# Shaping a minibinder's interface with a CIA30 domain protein

The target is the NADH:ubiquinone oxidoreductase intermediate-associated protein 30 (CIA30) domain-containing protein from Vibrionaceae.

Target sequence: MIDFTKQDEHLNWDATNDNVMGGISSGTMTYSNGRSLFSGVIYLENNGGFSSVNRPIQTLEADITHAELEFIGDGRTYQLRATTWKDGVRINYKHNFATQQGERQVVSFSLNEFQAVFRGRLINGAPELIAPDIQQIGLLIADNKSGEFKLELLQLRFRP

Starting binder sequence: ERLKDYSPEAINEFLMIVKDFVKANPNPTKEEVIDDMVYKYGIPRQVAKEAVEFYEKQFGVLN

The predicted pose of the binder on its target:
Amino acid sequence: MIDFTKQDEHLNWDATNDNVMGGISSGTMTYSNGRSLFSGVIYLENNGGFSSVNRPIQTLEADITHAELEFIGDGRTYQLRATTWKDGVRINYKHNFATQQGERQVVSFSLNEFQAVFRGRLINGAPELIAPDIQQIGLLIADNKSGEFKLELLQLRFRP
Amino acid sequence: ERLKDYSPEAINEFLMIVKDFVKANPNPTKEEVIDDMVYKYGIPRQVAKEAVEFYEKQFGVLN
């Protein structure tokens, strides 16, 4: 379980952004109002249009089949991401989730519904995502819209 | 092909591949990262070069 209400949880998350203008971070994970906050500004210019944060996780139990995320969104669409490394090769898996502005939501993601991606495209024939293979969890926004984004995070749980 | 021809999601993926290599190989050369992207992932060399340059703008210059 990841408890975003812990003051230091946000420090475990590394940002990867589309900062093409130098020196301006477009998104980060911070701590605000008693919880982690994934926020920033999306710019579409110069191949822009994404912000992401990622965190390593401890090996999950083999009976885990779902991830469950509790959040307060801004009406934008985000992705929950899971990353595996097999034989030194990164494989990234994604599941979109919509948010309603200002609404606390709990969304359950079946691991078997995650889709493997490479070069921004779905790939066929990738291994099915299983919990023990996940080494990293991520959040990404790339919804082809400019402007501010704010995703307040409360909890990420892994369950059978 | 050029990095600018790829979607935002793809550019994020390339940056994460660069970050993976840098994490696993302290003080890598730019050429080492480019080679990893080309030979392990099949990414075109010009695209890999531009992705490494994009990484450097955010995280600091490589050798």
């Amino acid at each position: 379980m990841i408890d975003f209400t812990k003051q230091d949880e946000h420090l475990n998350w590394d940002a990867t952004n589309d900062n093409v203008m130098g020196g301006i971070s477009s998104g980060t994970m911070t701590y605000s109002n008693g919880r982690s906050l994934f926020s920033g500004v999306i710019y579409l210019e110069n191949n822009g249009g994404f912000s992401s944060v990622n965190r390593p996780i401890q090996t999950l139990e083999a009976d885990i089949t779902h991830a469950e995320l509790e959040f307060i969104g801004d009406g934008r669409t985000y992705q929950l991401r899971a990353t595996t490394w097999k034989d030194g090769v990164r494989i990234n898996y994604k599941h979109n989730f919509a948010t309603q502005q200002g609404e606390r939501q709990v969304v359950s993601f079946s691991l078997n519904e995650f889709q493997a991606v490479f070069r921004g495209r779905l790939i066929n024939g990738a291994p099915e995502l299983i919990a023990p293979d996940i080494q990293q969890i991520g959040l990404l926004i790339a919804d082809n819209k400019s402007g501010e984004f704010k995703l307040e995070l409360l909890q990420l749980r892994f369950r059978p | 092909e050029r990095l600018k021809d790829y979607s935002p999601e793809a550019i994020n993926e390339f940056l994460m591949i660069v970050k993976d290599f840098v994490k696993a190989n302290p003080n890598p050369t730019k050429e080492e990262v480019i080679d990893d992207m080309v030979y392990k992932y099949g990414i075109p060399r010009q695209v890999a070069k531009e992705a490494v340059e994009f990484y450097e703008k955010q995280f600091g210059v490589l050798n």

All structures here, and the effect of every sequence change, are inferred from computer predictions rather than measured.

## Helix 3 and the target's loop at N19

With F54E, the binder's predicted engagement with the target intensifies. In helix 3, F54 rests against the target's D18 and V20. Glutamate instead lies along N19 and V20 and hydrogen-bonds to the backbone of both. A bulky aromatic ring may be a poor match for this largely polar stretch. The mutant becomes the template, the best design so far, on which further swaps are made.

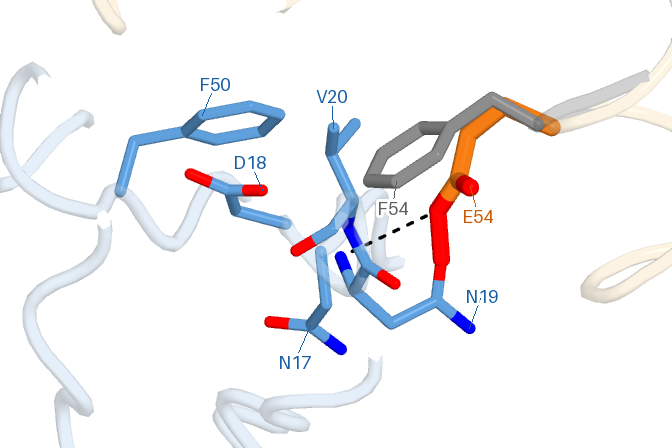
F54E beside the target's N17, D18, N19 and V20, with the old side chain gray, the new one orange and target residues blue. In every panel, a dashed line is a polar contact in that particular model; only those that persist from model to model count as bonds in the text.

## Polar contacts from helices 1 and 2

For N12A, the predicted affinity is compromised. N12, in helix 1, fits against the target's F50 and L140 and hydrogen-bonds to S52. Alanine keeps only the F50 contact, and the salt bridge from binder E9 to target R81 also disappears. Asparagine probably earns its place by both filling space and offering a polar tip, so the template keeps it.

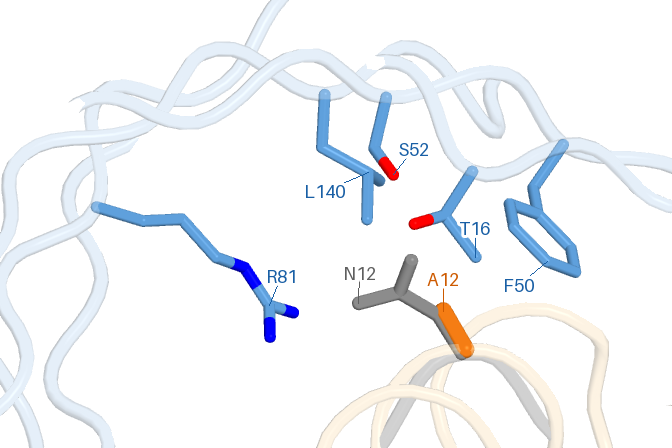
N12A with the target's F50, S52 and L140.

Relative to the template, K40E seems to disfavor complex formation in the model. K40, in helix 2, lies against the target's V89 and hydrogen-bonds to the backbone of G88. Glutamate only grazes V89 and, unlike lysine, cannot donate a hydrogen bond to a backbone carbonyl. A new salt bridge from binder E13 to target R81 evidently does not compensate, and K40 stays.

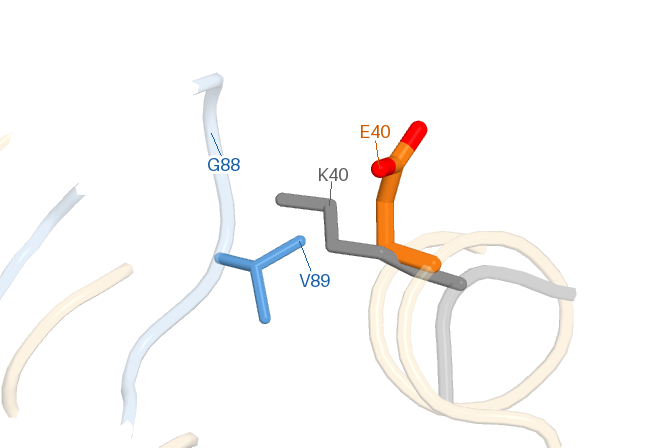
K40E next to the target's G88 and V89.

Under D5S/N12S/G42M, interaction with the target is predicted to be strongly disfavored. The two loop swaps change little locally: binder residue 5 still brushes the target's N47, and residue 42 still bonds to R119 through its backbone. Serine at 12, like alanine, loses the target's S52 and L140, which suggests that being polar is not enough without the reach. The drop is larger than for N12A, though, and cannot be assigned to one swap. None is kept.

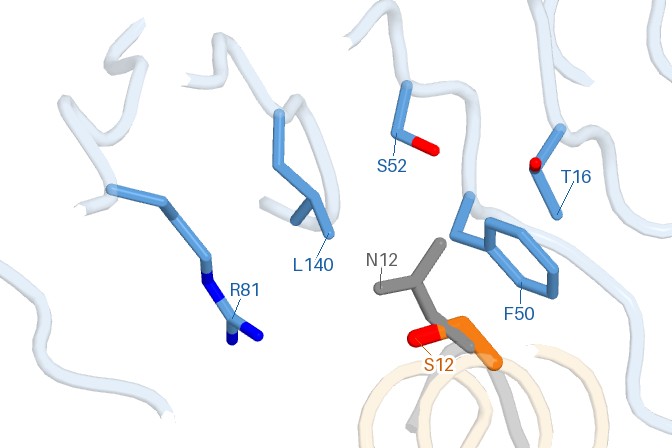
N12S with the target's F50, S52 and L140.

## Along the binding face

Introduce I11A/E54Q/F59Q and the prediction is a steep decline in binding. I11, in helix 1, sits against the target's V20 and F50, whereas alanine meets M21 instead. Q54 keeps a backbone hydrogen bond to V20 but loses N19, and Q59 gives up the phenylalanine's faint contact with A15 and T16. The whole binder shifts, breaking its K4 and N12 hydrogen bonds to the target's N47 and S52. Shrinking two hydrophobic side chains, or making them polar, may unseat it, but the swaps are not tested separately. The template stands.

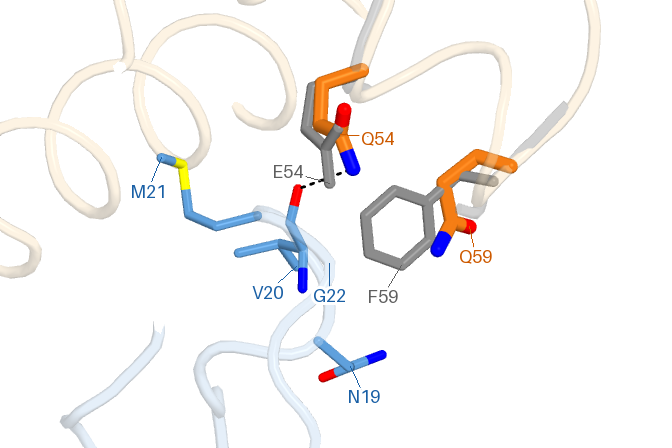
E54Q and F59Q near the target's N19, V20 and M21, with the old binder laid onto the new pose.

With E13T/K19Y/Y41Q, the binder is expected to bind far less tightly. In the template, all three residues hydrogen-bond to the target's backbone: E13 at R119 and G120, K19 at A15, and Y41 at R90. E13 and Y41 also both lie against the target's F118. The mutant cannot be placed reliably, so its new contacts are unknown. Disturbing several anchors at once is a plausible cause, and all three swaps are dropped.

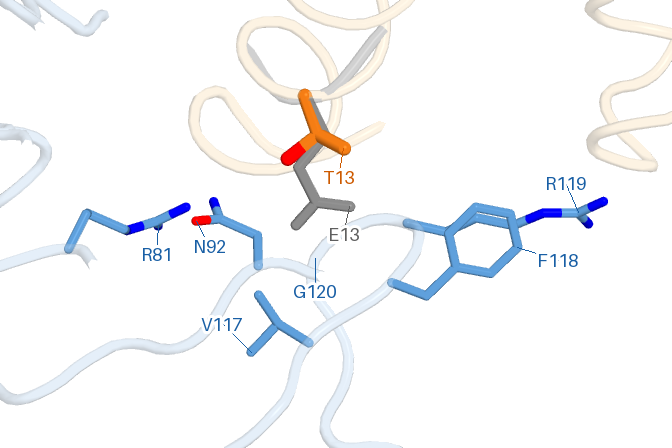
E13T near the target's F118, R119 and G120, with the mutant laid onto the earlier design's pose.

The P8N mutant's predicted engagement with the target fades. P8, early in helix 1, nestles against the target's G48, G49, F50 and A142. Asparagine keeps the first three but loses A142. Proline's compact, nonpolar ring probably fits this glycine-rich loop better and may also steady the start of the helix. P8 remains.

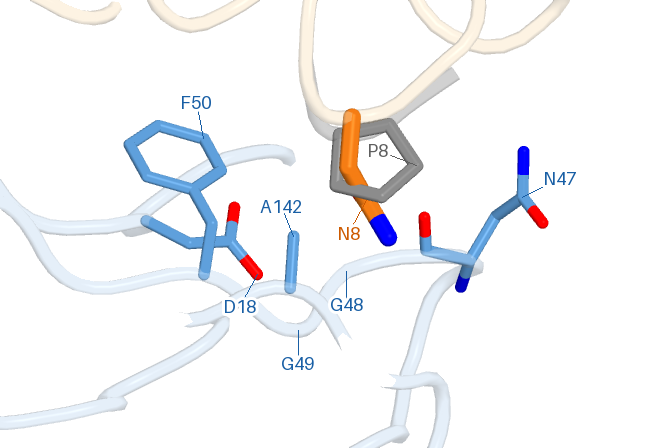
P8N against the target's G48, G49, F50 and A142.

For Q58L, the predicted affinity is severely compromised. Q58, in helix 3, lies against the target's N17 and hydrogen-bonds to its backbone. Leucine's side chain cannot make that bond and settles against N19 and V20, while the distant link from binder K4 to target N47 is lost too. The glutamine may help hold the whole binder in register, and it is retained.

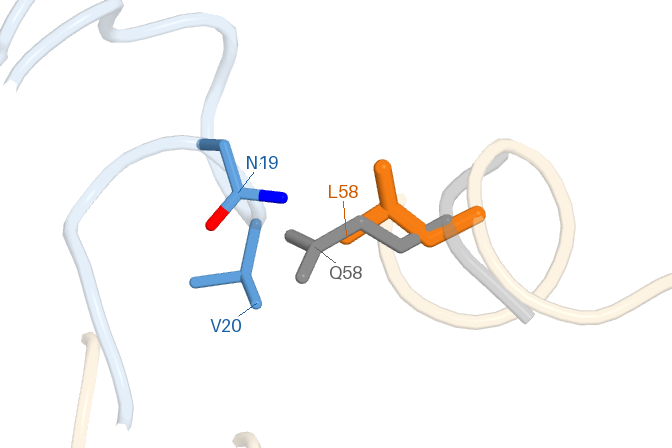
Q58L by the target's N19 and V20, with the old binder laid onto the new pose.

## Helix 1 and its neighbor, helix 3

Compared with the template, M16L seems to favor the modelled complex. The binder's M16 touches the target's T16, N54 and R90, while leucine touches only R90. Two salt bridges appear nearby, from binder E13 to target R81 and from binder K19 to target D14. The shorter, helix-friendly leucine may let the surfaces settle together better, even with fewer contacts of its own. The template now carries F54E/M16L.

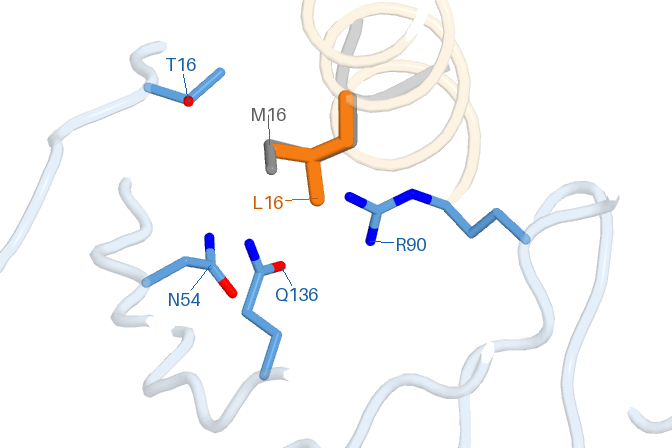
M16L among the target's T16, N54 and R90.

Under K19L, the modelled interaction is heavily disfavored. The binder's K19 forms a salt bridge with the target's D14 and hydrogen-bonds to T16 and the backbone of A15. Leucine makes no lasting contact with the target. This single swap suggests that a long side chain ending in a hydrogen-bond donor matters here, and lysine stays.

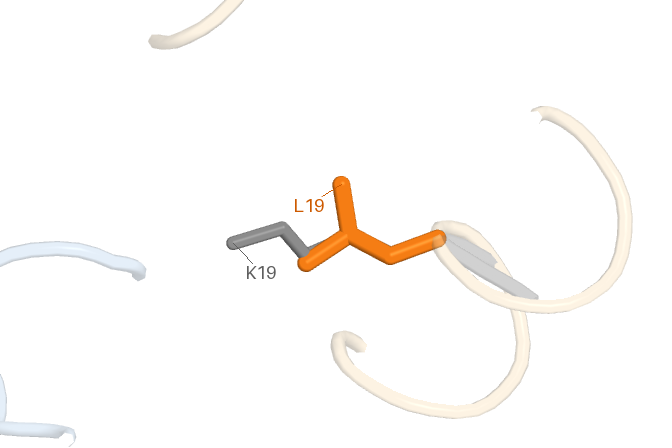
K19L, with the old binder laid onto the new pose and no target residue close enough to be drawn.

Introduce E54S and the model shows essentially no shift in binding. Glutamate touches the target's N19 and V20, while serine gives up V20 but hydrogen-bonds to N19. Position 54 therefore seems not to need a negative charge, and the earlier gain may owe more to removing phenylalanine. The E13 and K19 salt bridges to the target's R81 and D14 also vanish at no net cost, a caution against crediting them for M16L. The template keeps E54.

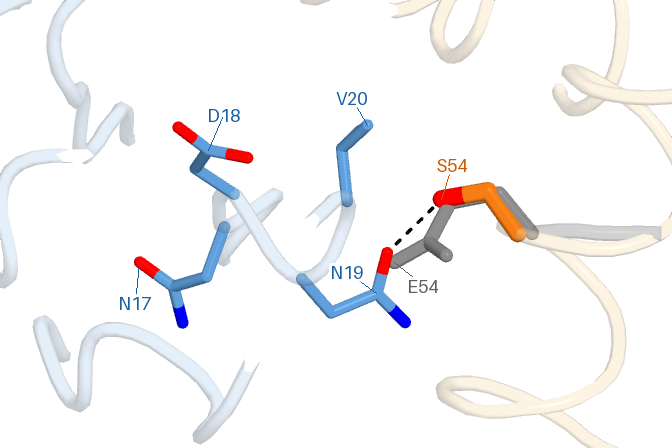
E54S beside the target's N19 and V20.

With P8S/N12I/I17Y, binding is expected to be much weaker. Serine at 8 leaves the target's G48, G49 and F50 and only skims N47. Isoleucine at 12 touches M21 and F50 but loses L140 and the S52 hydrogen bond. Tyrosine at 17 presses on R90 and F118, which isoleucine hardly reaches. The binder shifts, and its I11 comes off the target's F50. The loss fits the earlier single swaps at 8 and 12, but leaves the tyrosine's own effect unknown. Nothing is carried forward.

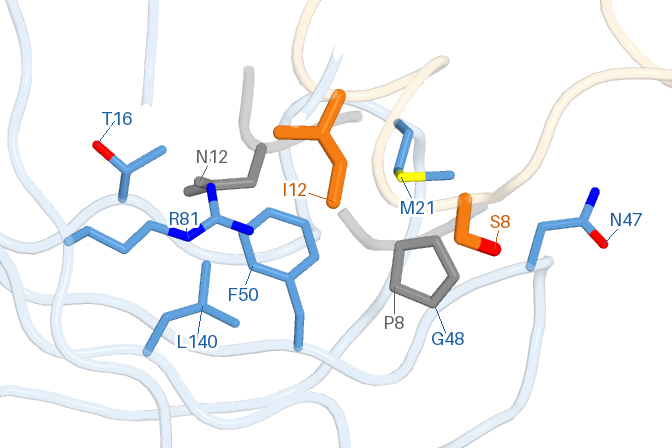
N12I and P8S near the target's M21, N47, G48, F50 and L140.

## Helix 1 opposite the target's R90

The L16R mutant's predicted engagement with the target falls away sharply. The binder's leucine rests against the target's R90, and with arginine the model finds no dependable placement. A long, positive side chain near the target's R90 and R81 could bring both crowding and repulsion, though there are no contacts to confirm this. The swap is discarded.

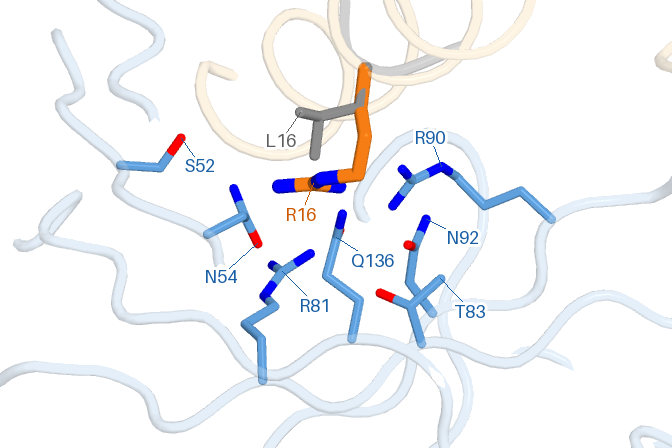
L16R near the target's N54, R81 and R90, with the mutant laid onto the earlier design's pose.

For L16F, the predicted affinity is again greatly reduced. Phenylalanine keeps leucine's contact with the target's R90 and adds T16. Elsewhere, binder P8 loses target G48, and binder L3 and I11 slide from the target's V20 to M21. The ring may be too bulky, nudging the helix out of place. Leucine, the smallest residue tried here, stays.

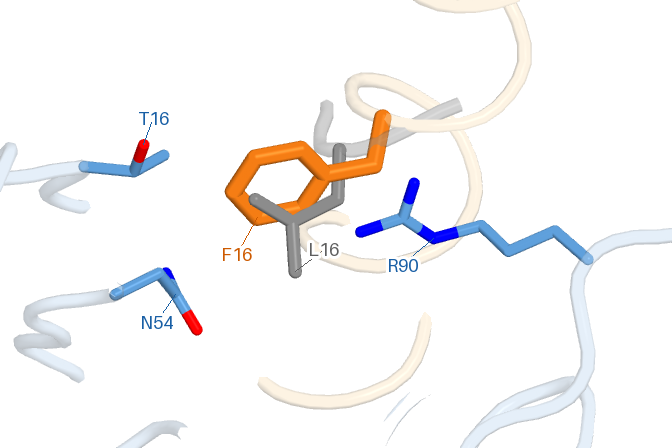
L16F among the target's T16, N54 and R90.

## Helix 3 and the binder's N-terminal loop

Against the template, Q58N seems to strongly disfavor the modelled complex. Asparagine has glutamine's amide on a side chain one carbon shorter. It misses the target's N17 and touches V20, and binder E54 loses its hydrogen bond to the backbone of target N19. Taken with Q58L, this suggests that the position needs both the polar group and the length to deliver it. Q58 is kept.

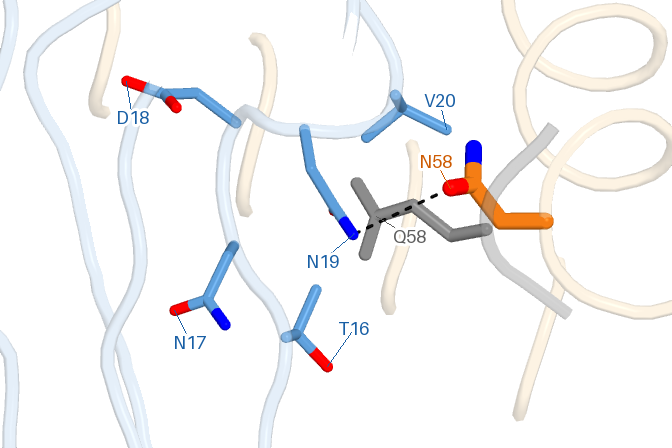
Q58N along the target's N17, N19 and V20.

Under Y6N/E54M/K57A, the predicted interaction is favored. In the N-terminal loop, Y6 leans on the target's R119, whereas asparagine hydrogen-bonds to it. Methionine at 54 keeps contact with the target's N19 but loses V20 and the backbone hydrogen bond. Residue 57 only brushes N19, as either lysine or alanine. The new bond to R119 may contribute, but no swap is isolated, so the credit is shared. All three are carried forward.

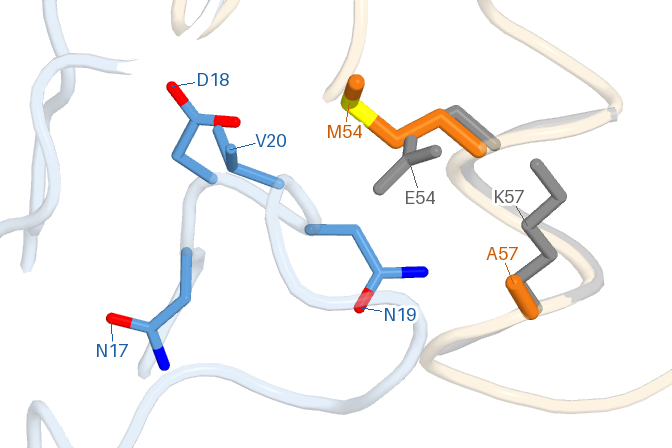
E54M and K57A beside the target's N17, D18, N19 and V20.

## What this target wants

This last mutant is the best design overall. It differs from the start by Y6N/M16L/F54M/K57A, and its confidently modelled interface is predicted to bind far better.

Final binder sequence: ERLKDNSPEAINEFLLIVKDFVKANPNPTKEEVIDDMVYKYGIPRQVAKEAVEMYEAQFGVLN

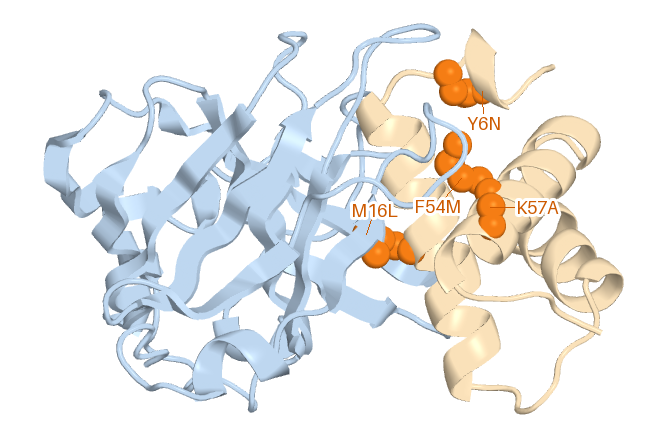
The whole final complex, with the target pale blue, the binder pale orange and side chains that differ from the start as orange spheres.

The predictions favor an interface carried mainly by helix 1, with proline at 8 against the target's G48–F50 loop and asparagine at 12 reaching S52. They favor a modestly sized aliphatic residue, leucine, at 16 against R90, and lysine at 19 bonding to A15 and T16. The other helices add lysine at 40 for the target's G88 backbone and glutamine at 58 for its N17 backbone.

The binder's E9 and D20 pair with the target's positive residues throughout the starting and final designs but are never swapped. I11, E13 and Y41 are changed only in combinations. All five look worth keeping, on weaker evidence. Position 54 is more forgiving, accommodating glutamate, serine and, alongside other swaps, methionine.

The predictions argue against aromatic bulk at 16 or 54, arginine at 16 and a charge reversal at 40. They also disfavor shortening the side chains at 12 and 58, or trading the hydrogen-bonding groups at 19 and 58 for hydrophobic ones.